# Reshaping a minibinder against flagella-related protein H

A tyrosine at the end of a target strand meets this binder in two ways: its backbone pairs with a binder strand, while its side chain reaches a binder helix. The target is flagella-related protein H from Methanosarcinales, and the binder is an 83-residue miniprotein. All structures here are computational predictions, and each outcome is calculated from the modelled interface rather than measured.

Target sequence: MNPISFQLSRDELNQRFGEGIPKGSIVIVEGGHGKGKSVISQRIAYGFLSNNHTITIVSTQHSTTDFIKQMYSIDYPVMKFMIQGALLYIPVYPLVSETTQPHDFLEKLMGAKALFESEIVIIDTLSRLIKYSADEYKTMDLISFFKRLTGTGKIIVLCIDPDEMDNAILIQLHSISDISLTVESKIMGGDVKCSIIINKYNGALGPFAKITGFRIEPGIGFVTEISSIS

Starting binder: MEDDDDLRLIELKFKIKVGGRKVRVRFFFLIFDDDDDDDDDDIDEFLNDLMKKNGNDEDYEDAADKLLKIIEKIDDVLAEILR

Co-folded model of the target and the binder:
């Protein structure tokens, strides 16, 4: 019901999401490789941390060191939050893998209770974690598990690449989501133009922006642009 | 019964001083590994040695910088062993 804020003074993204994300929400961040999914999740994470919330990030994308360095490079320093215990960053090794996942990988993941202690859990990416799962029932168990976690008031953010995901699973994810957004980029006039499109927002408590243009400025981070959709 | 230990959640706890106060810091790593026990033994040997040297060092005055260097070594070793 009550949204929790990920506001930063330097950008308007929290306002454009209706002044935060409601507790108990499943948020889908969808986009192709290199389209900016991680940056959106990183901005949301840093915003929540800056507003005194706790976050777990499970990542198939970066080592802990690379994550800390990348966040620093866009002026989202996180080492203090990691020391305080507000941020748990959990890399999944090996980082570069195309091997088949083990039979009980998803069950062991759900049983790792430490991963789900935080108020917000970000999975970057869910599609990579389940890409080689041969068992659709276990994948649906994971989706149901996330839904149960949101019943306790947690926010679950799932970054996905739709090209890496079975369509049946993708349909189920969209069905259970409260907020579904797509991150796009296009080349216009020699520049890369990025946007966030909110496709679905159940339970919005105020006005929100359907489309938000943005760019990432080194040393500054996320910068909101006015109507920059090309 | 032997279950495959294909997924491990590794938790490392460091006791450090920040501004003269003792703080417990936790770092986690999810390890996906197939049935090669040699990799698990190598990881365990490395982590045990590292934690004997650093895990209970209460005299970290520049804790953030030292922790980052320790984590970087762990990232490098895990990437190499699990390549």
């Amino acid at each position: 019901m009550n949204p929790i804020s990920f506001q930063l003074s330097r950008d308007e993204l929290n306002q454009r999401f209706g002044e935060g994300i409601p507790k108990g929400s499943i948020v889908i961040v969808e986009g192709g490789h290199g389209k900016g999914k991680s940056v959106i999740s990183q901005r949301i994470a840093y915003g929540f941390l800056s507003n005194n919330h706790t976050i777990t990030i499970v990542s198939t994308q970066h080592s802990t060191t690379d994550f800390i360095k990348q966040m620093y490079s866009i002026d989202y320093p996180v080492m203090k939050f990691m020391i305080q215990g507000a941020l748990l960053y959990i890399p999944v090794y090996p980082l570069v893998s195309e091997t088949t996942q083990p039979h009980d990988f998803l069950e062991k993941l759900m049983g790792a209770k430490a991963l789900f202690e935080s108020e917000i859990v970000i999975i970057d990416t869910l599609s990579r974690l389940i890409k080689y799962s041969a068992d659709e029932y276990k994948t649906m168990d994971l989706i149901s598990f996330f839904k149960r976690l949101t019943g306790t008031g947690k926010i679950i953010v799932l970054c996905i690449d739709p090209d890496e995901m079975d369509n049946a699973i993708l349909i189920q994810l969209h069905s259970i989501s409260d907020i579904s957004l797509t991150v796009e980029s296009k080349i216009m006039g020699g520049d890369v133009k990025c946007s966030i499109i909110i496709n679905k927002y159940n339970g919005a408590l105020g006005p929100f922006a359907k489309i938000t243009g943005f760019r990432i400025e080194p040393g500054i981070g996320f910068v909101t642009e006015i109507s920059s959709i090309s | 019964m032997e279950d495959d230990d294909d997924l491990r959640l590794i938790e490392l706890k460091f006791k450090i001083k920040v501004g003269g106060r003792k703080v417990r810091v936790r770092f986690f790593f999810l390890i996906f590994d197939d049935d090669d026990d040699d990799d698990d033994d190598d990881i365990d040997e490395f982590l045990n040695d590292l934690m004997k040297k650093n895990g209970n060092d209460e005299d970290y005055e520049d804790a953030a910088d030292k922790l980052l260097k320790i984590i970087e070594k762990i990232d490098d070793v895990l990437a190499e062993i699990l390549r």

That tyrosine is the target's Tyr93. The binder's second strand runs along target residues 88–93, its second helix lies against the helices bearing Thr65 and Met79, and its N-terminal loop approaches the target's Pro102 and Lys108. Each design applies replacements to the incumbent, the best binder so far, and is compared with it.

## L30F + F32L

L30F + F32L underperforms the starting binder in silico. On the binder's second strand, Phe30 extends its reach to the target's Phe105, Leu109 and Leu115. Leu32, however, loses the backbone hydrogen bond that Phe32 makes with target Tyr93. Weaker strand pairing may outweigh the added packing, though the replacements cannot be judged separately.

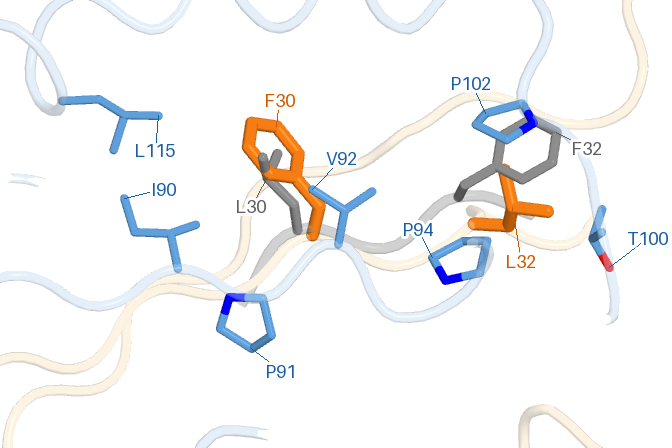
L30F + F32L near target Ile90, Val92, Pro94 and Pro102, with old side chains gray, new ones orange and target residues blue. Throughout, dashed lines are the polar contacts of just the one model drawn; the text counts only contacts that most of the models share.

## A79Y

With A79Y, predicted affinity is essentially unchanged. Alanine at this position in the binder's second helix only grazes the target's Tyr93, and the much larger tyrosine does no more. The incumbent stays.

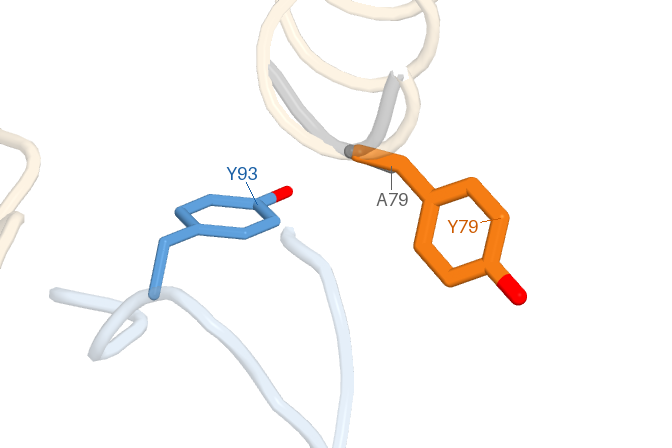
A79Y beside target Tyr93.

## F29H

F29H lowers predicted affinity. The binder's His29 keeps the phenylalanine's contact with target Pro91 and adds Tyr93, which binder Ile31 stops touching. A smaller, more polar ring may cover this surface less well.

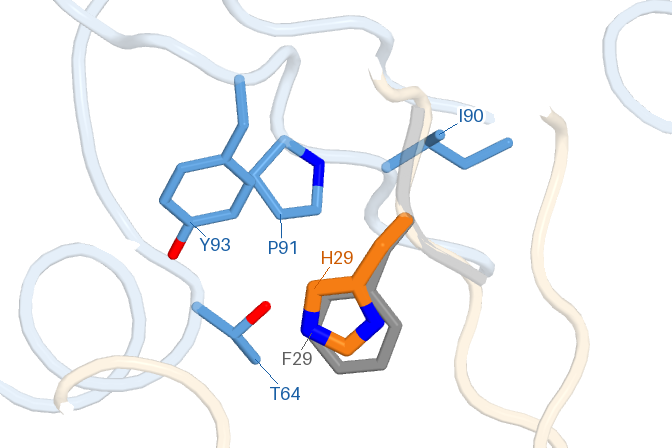
F29H with target Thr64, Ile90, Pro91 and Tyr93.

## L9W + V18L

L9W + V18L performs on a par with the incumbent in silico and is not kept. In the binder's first strand, Trp9 adds target Ile90 to the existing Leu115 contact, while Leu18 loses a marginal contact with target Ile83. Binder Arg26 also loses its salt bridge to target Glu117, so gains and losses may cancel.

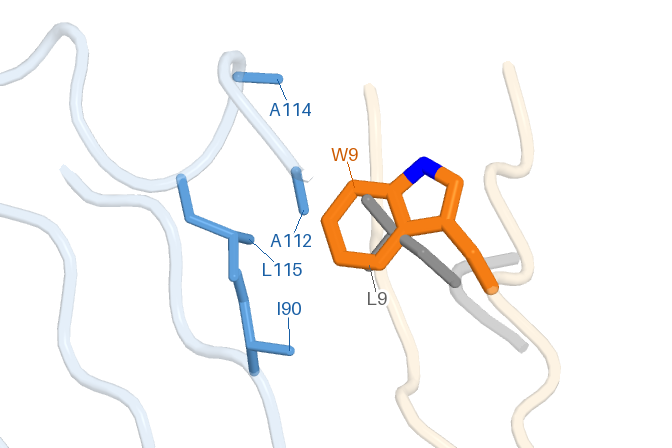
L9W among target Ile90, Ala112, Ala114 and Leu115.

## D6M

Predicted affinity holds level with D6M. Asp6 in the binder's N-terminal loop rests against target Pro102, whereas methionine merely brushes it. The greasier side chain finds nothing new to hold, and the incumbent stands.

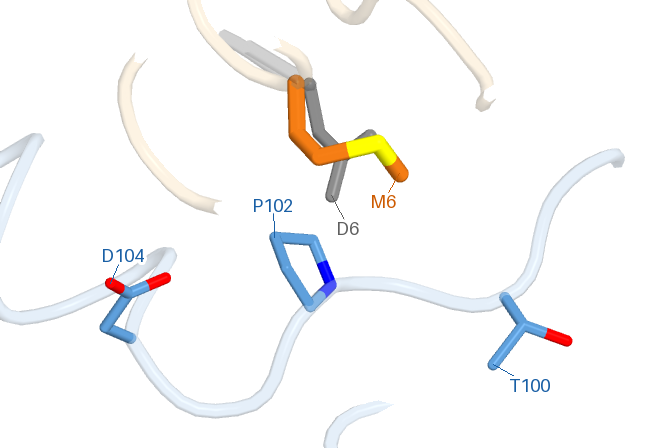
D6M near target Thr100, Pro102 and Asp104.

## L7A

L7A outperforms the starting binder in silico and becomes the incumbent. Leu7, in the same loop, lies against the target's Phe105, Lys108 and Leu109. Alanine keeps the Phe105 contact and forms a backbone hydrogen bond with Lys108. Meanwhile, binder Phe28 gains target Leu115 and binder Leu30 gains Phe105. Removing bulk plausibly lets both loop and strand settle against this hydrophobic patch.

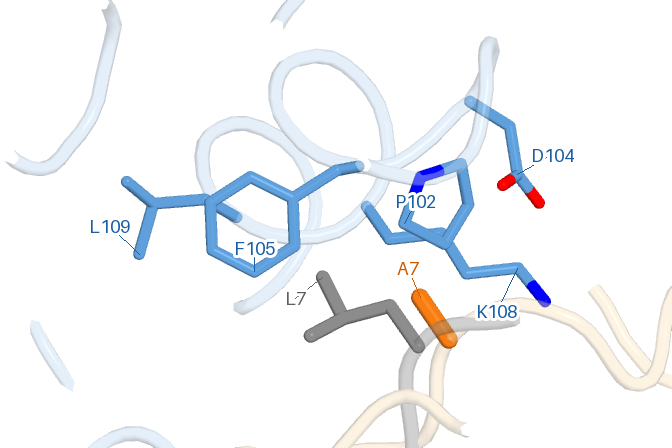
L7A with target Pro102, Asp104, Phe105, Lys108 and Leu109.

## A64E + L68F

Predicted affinity rises with A64E + L68F, and both replacements in the binder's second helix carry forward. Glu64 lies against target Met79, which alanine hardly reaches. Where Leu68 touches only target Ile68, Phe68 also spans Thr65 and Lys69. The larger side chains probably fill the space between the helices better, but their individual contributions are unknown.

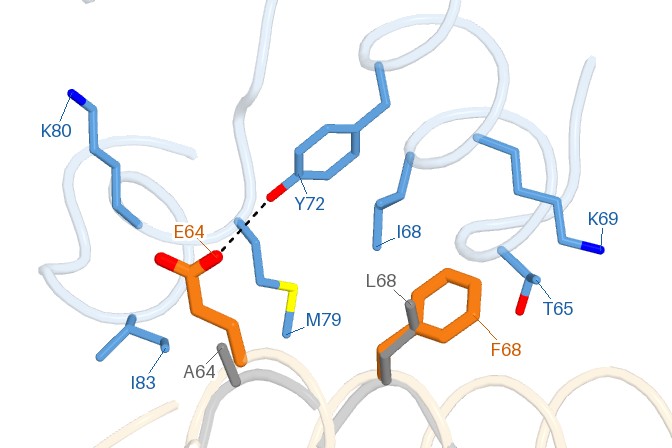
A64E + L68F facing target Thr65, Ile68, Lys69, Tyr72 and Met79.

## F32I + I71S

F32I + I71S underperforms the incumbent by a wide margin in silico. Binder Ile32 retains the backbone pairing with target Tyr93, but gives up Pro94 and Gln101 while picking up Leu95. In the binder's helix, Ser71 still touches target Thr64, with far less nonpolar surface than isoleucine. Binder Glu72 also loses its salt bridge to target Lys69. Thinner packing at either replaced position could explain the drop.

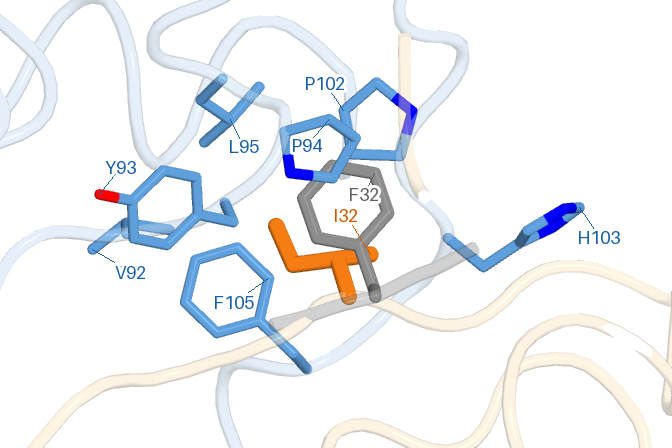
F32I near target Val92, Tyr93, Pro94, Leu95, Pro102 and Phe105.

## D5E + A7D

Predicted affinity falls sharply with D5E + A7D. Neither new binder residue keeps a lasting hold on the target, and Ala7's Phe105 contact and Lys108 hydrogen bond vanish. Asp5 already sits near the like-charged target Asp104, so adding another acid to the loop, beside a hydrophobic patch, may drive it away.

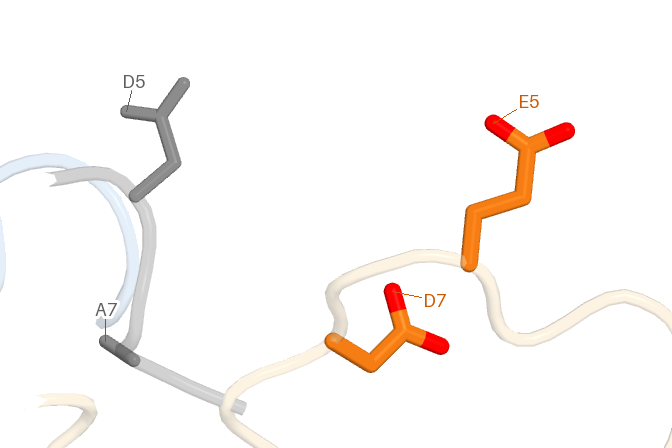
D5E + A7D with the old binder laid onto the new pose and no target residue close enough to draw.

## D5K + D75N

D5K + D75N gives lower predicted affinity. Binder Lys5 removes the charge conflict with target Asp104, touches Pro102 and hydrogen-bonds to the Thr100 backbone. In the binder's second helix, Asn75 still bonds to target Thr65 and Tyr93, but loses aspartate's bonds to the backbone of Thr64 and Thr65. A carboxylate suits the exposed backbone NH groups at the start of a helix, making this loss the likelier cause.

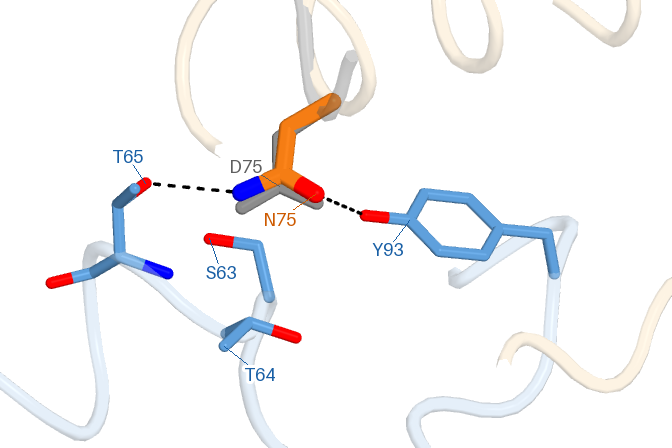
D75N with target Ser63, Thr64, Thr65 and Tyr93.

## L9F + F27Y

In silico, L9F + F27Y underperforms badly. Binder Phe9 keeps target Leu115 and adds Ala112. On the binder's second strand, Tyr27 exchanges phenylalanine's contact with target Met82 for packing and a hydrogen bond at Thr64. Placing a hydroxyl in a nonpolar setting may be costly, but the contacts do not clearly explain so large a drop.

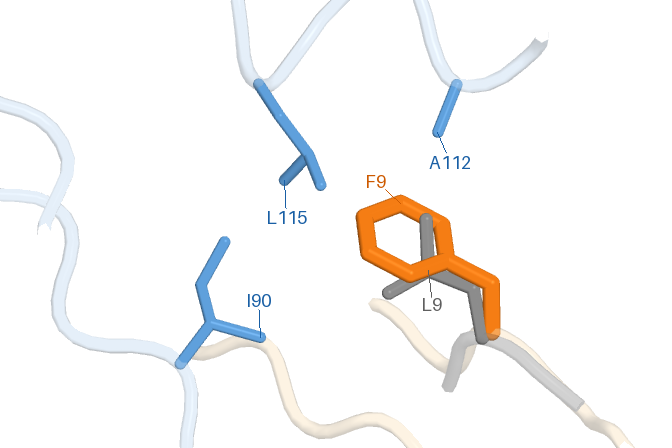
L9F beside target Ile90, Ala112 and Leu115.

## D4N + R26W

The D4N + R26W design has lower predicted affinity. In the incumbent, binder Asp4 skims target His103, and binder Arg26 skims Leu88, Ala114 and Glu117. Both replacements lose these faint contacts. Removing a positive charge near Glu117 might matter, though such peripheral changes explain little.

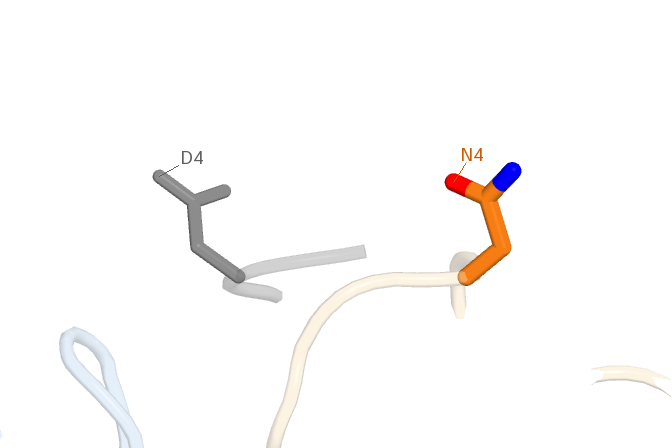
D4N with the old binder laid onto the new pose and no target residue within drawing range.

## L30I + E64M

L30I + E64M brings a steep fall in predicted affinity. Binder Ile30 preserves the strand pairing and adds target Ile90, while binder Met64 extends from target Met79 to Lys80 and Ile83. Elsewhere, binder Phe27 loses target Met82, and binder Leu67 loses Ile83. The new side chains may disturb their neighbours, but the contacts leave the size of the loss unexplained.

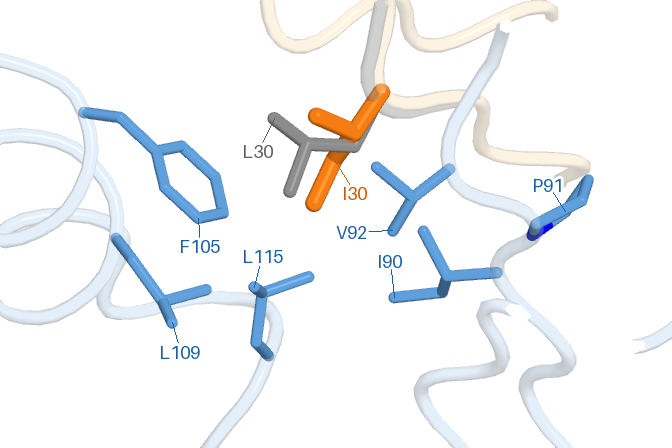
L30I among target Ile90, Pro91, Val92, Phe105, Leu109 and Leu115.

## D6T + F29Y

D6T + F29Y outperforms the incumbent in silico, and both replacements are kept. Binder Thr6 remains peripheral but removes a negative charge near target Asp104. Binder Tyr29 touches target Tyr93 as well as Pro91, and binder Leu30 gains target Leu109. His29 reaches the same residues as Tyr29 yet fares worse, so touching Tyr93 is not enough. The larger ring may help, although the loop replacement could also be responsible.

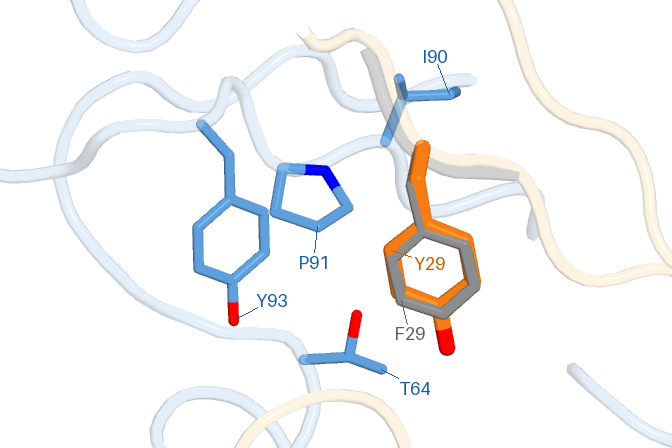
F29Y with target Thr64, Ile90, Pro91 and Tyr93.

## Y60M + D75E

Predicted affinity is lower for Y60M + D75E. Binder position 60, in a loop, stays clear of the target with either side chain. Binder Glu75 keeps the bonds to the backbone of target Thr64 and Thr65 and gains a further bond to Thr64, but loses the one to Tyr93. The longer acid seems unable to bridge the target's helix and strand.

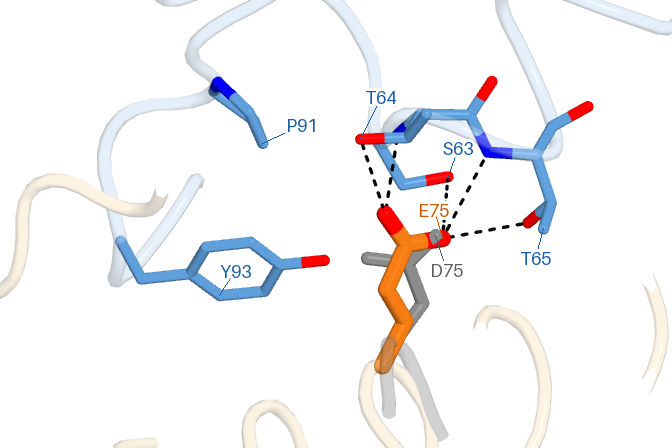
D75E near target Ser63, Thr64, Thr65, Pro91 and Tyr93.

## D5I + F46E

D5I + F46E underperforms in silico. Binder Ile5 rests on target Pro102 just as aspartate does, and binder Leu30 loses target Leu109. Position 46, in the binder's first helix, lies away from the interface. Putting a charge in place of its aromatic ring might unsettle the binder's fold, which target contacts cannot show.

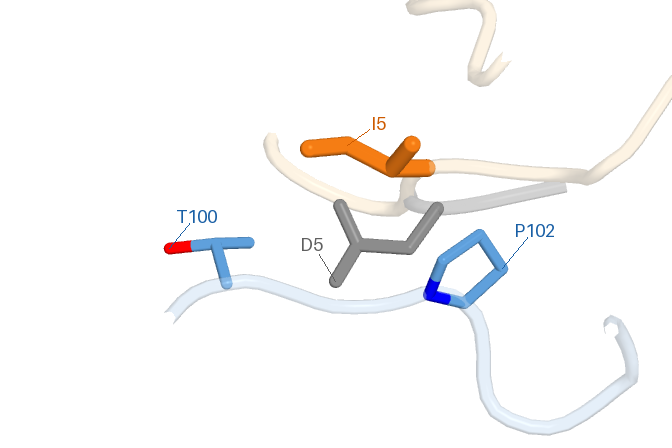
D5I beside target Thr100 and Pro102.

## D75E

On its own, D75E lowers predicted affinity. The binder's glutamate again bonds to target Thr64 and Thr65 while losing Tyr93, and binder Ile71 again loses target Met79. This replacement can therefore cause a decline without Y60M. One extra methylene apparently spoils the geometry despite preserving the charge.

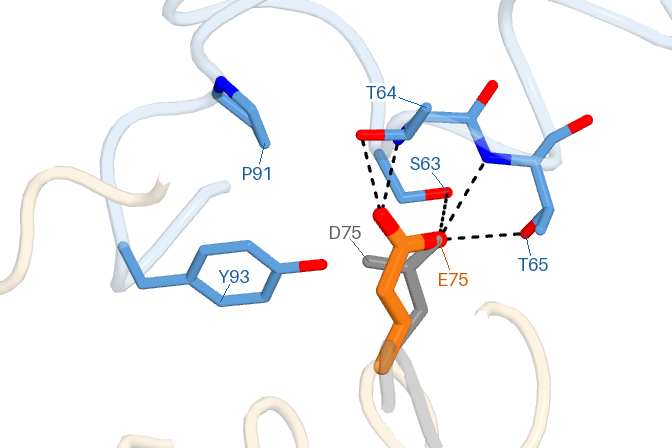
D75E with target Ser63, Thr64, Thr65, Pro91 and Tyr93.

## The resulting design

The best design carries D6T + L7A + F29Y + A64E + L68F. Its interface is confidently modelled, and its predicted affinity is far higher than the starting binder's.

Final binder: MEDDDTARLIELKFKIKVGGRKVRVRFFYLIFDDDDDDDDDDIDEFLNDLMKKNGNDEDYEDAEDKLFKIIEKIDDVLAEILR

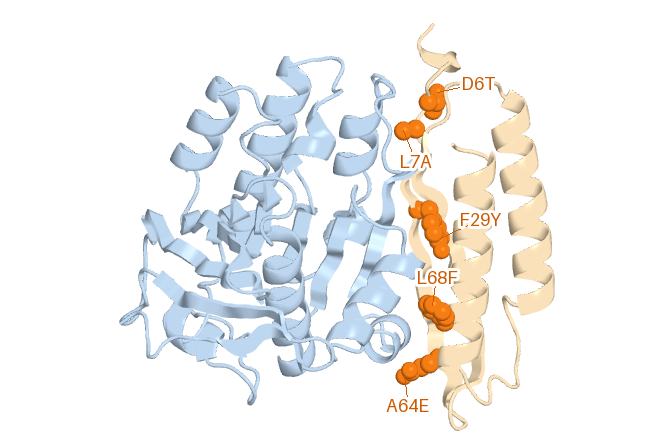
The whole final complex, with the target pale blue, the binder pale orange and side chains that differ from the start as orange spheres.

## What this target wants

The predictions favor a binder strand whose positions 30 and 32 pair with the backbone of target Pro91 and Tyr93. Hydrophobic side chains support that pairing: binder Phe27 meets target Met82, Phe28 meets Ile90 and Leu115, Leu30 meets Val92 and Phe105, and Phe32 meets Pro94 and Pro102. Position 29 appears to prefer a six-membered aromatic ring to histidine.

On the binder's helix, they favor aspartate at 75, linking the target's Thr64 and Thr65 backbone to Tyr93. Asparagine and glutamate each reproduce only part of that network. Glu64 and Phe68 help as a pair, and the best design retains Ile71 against target Thr64 and Met79. In the binder's loop, small, uncharged alanine is favored over leucine at 7, beside target Phe105 and Lys108.

The predictions argue against adding acid to that loop or lengthening Asp75. Designs altering binder positions 27, 30, 32 or 71 also fare worse, though always with paired replacements. Extra bulk at binder positions 6 and 79 brings no computed benefit.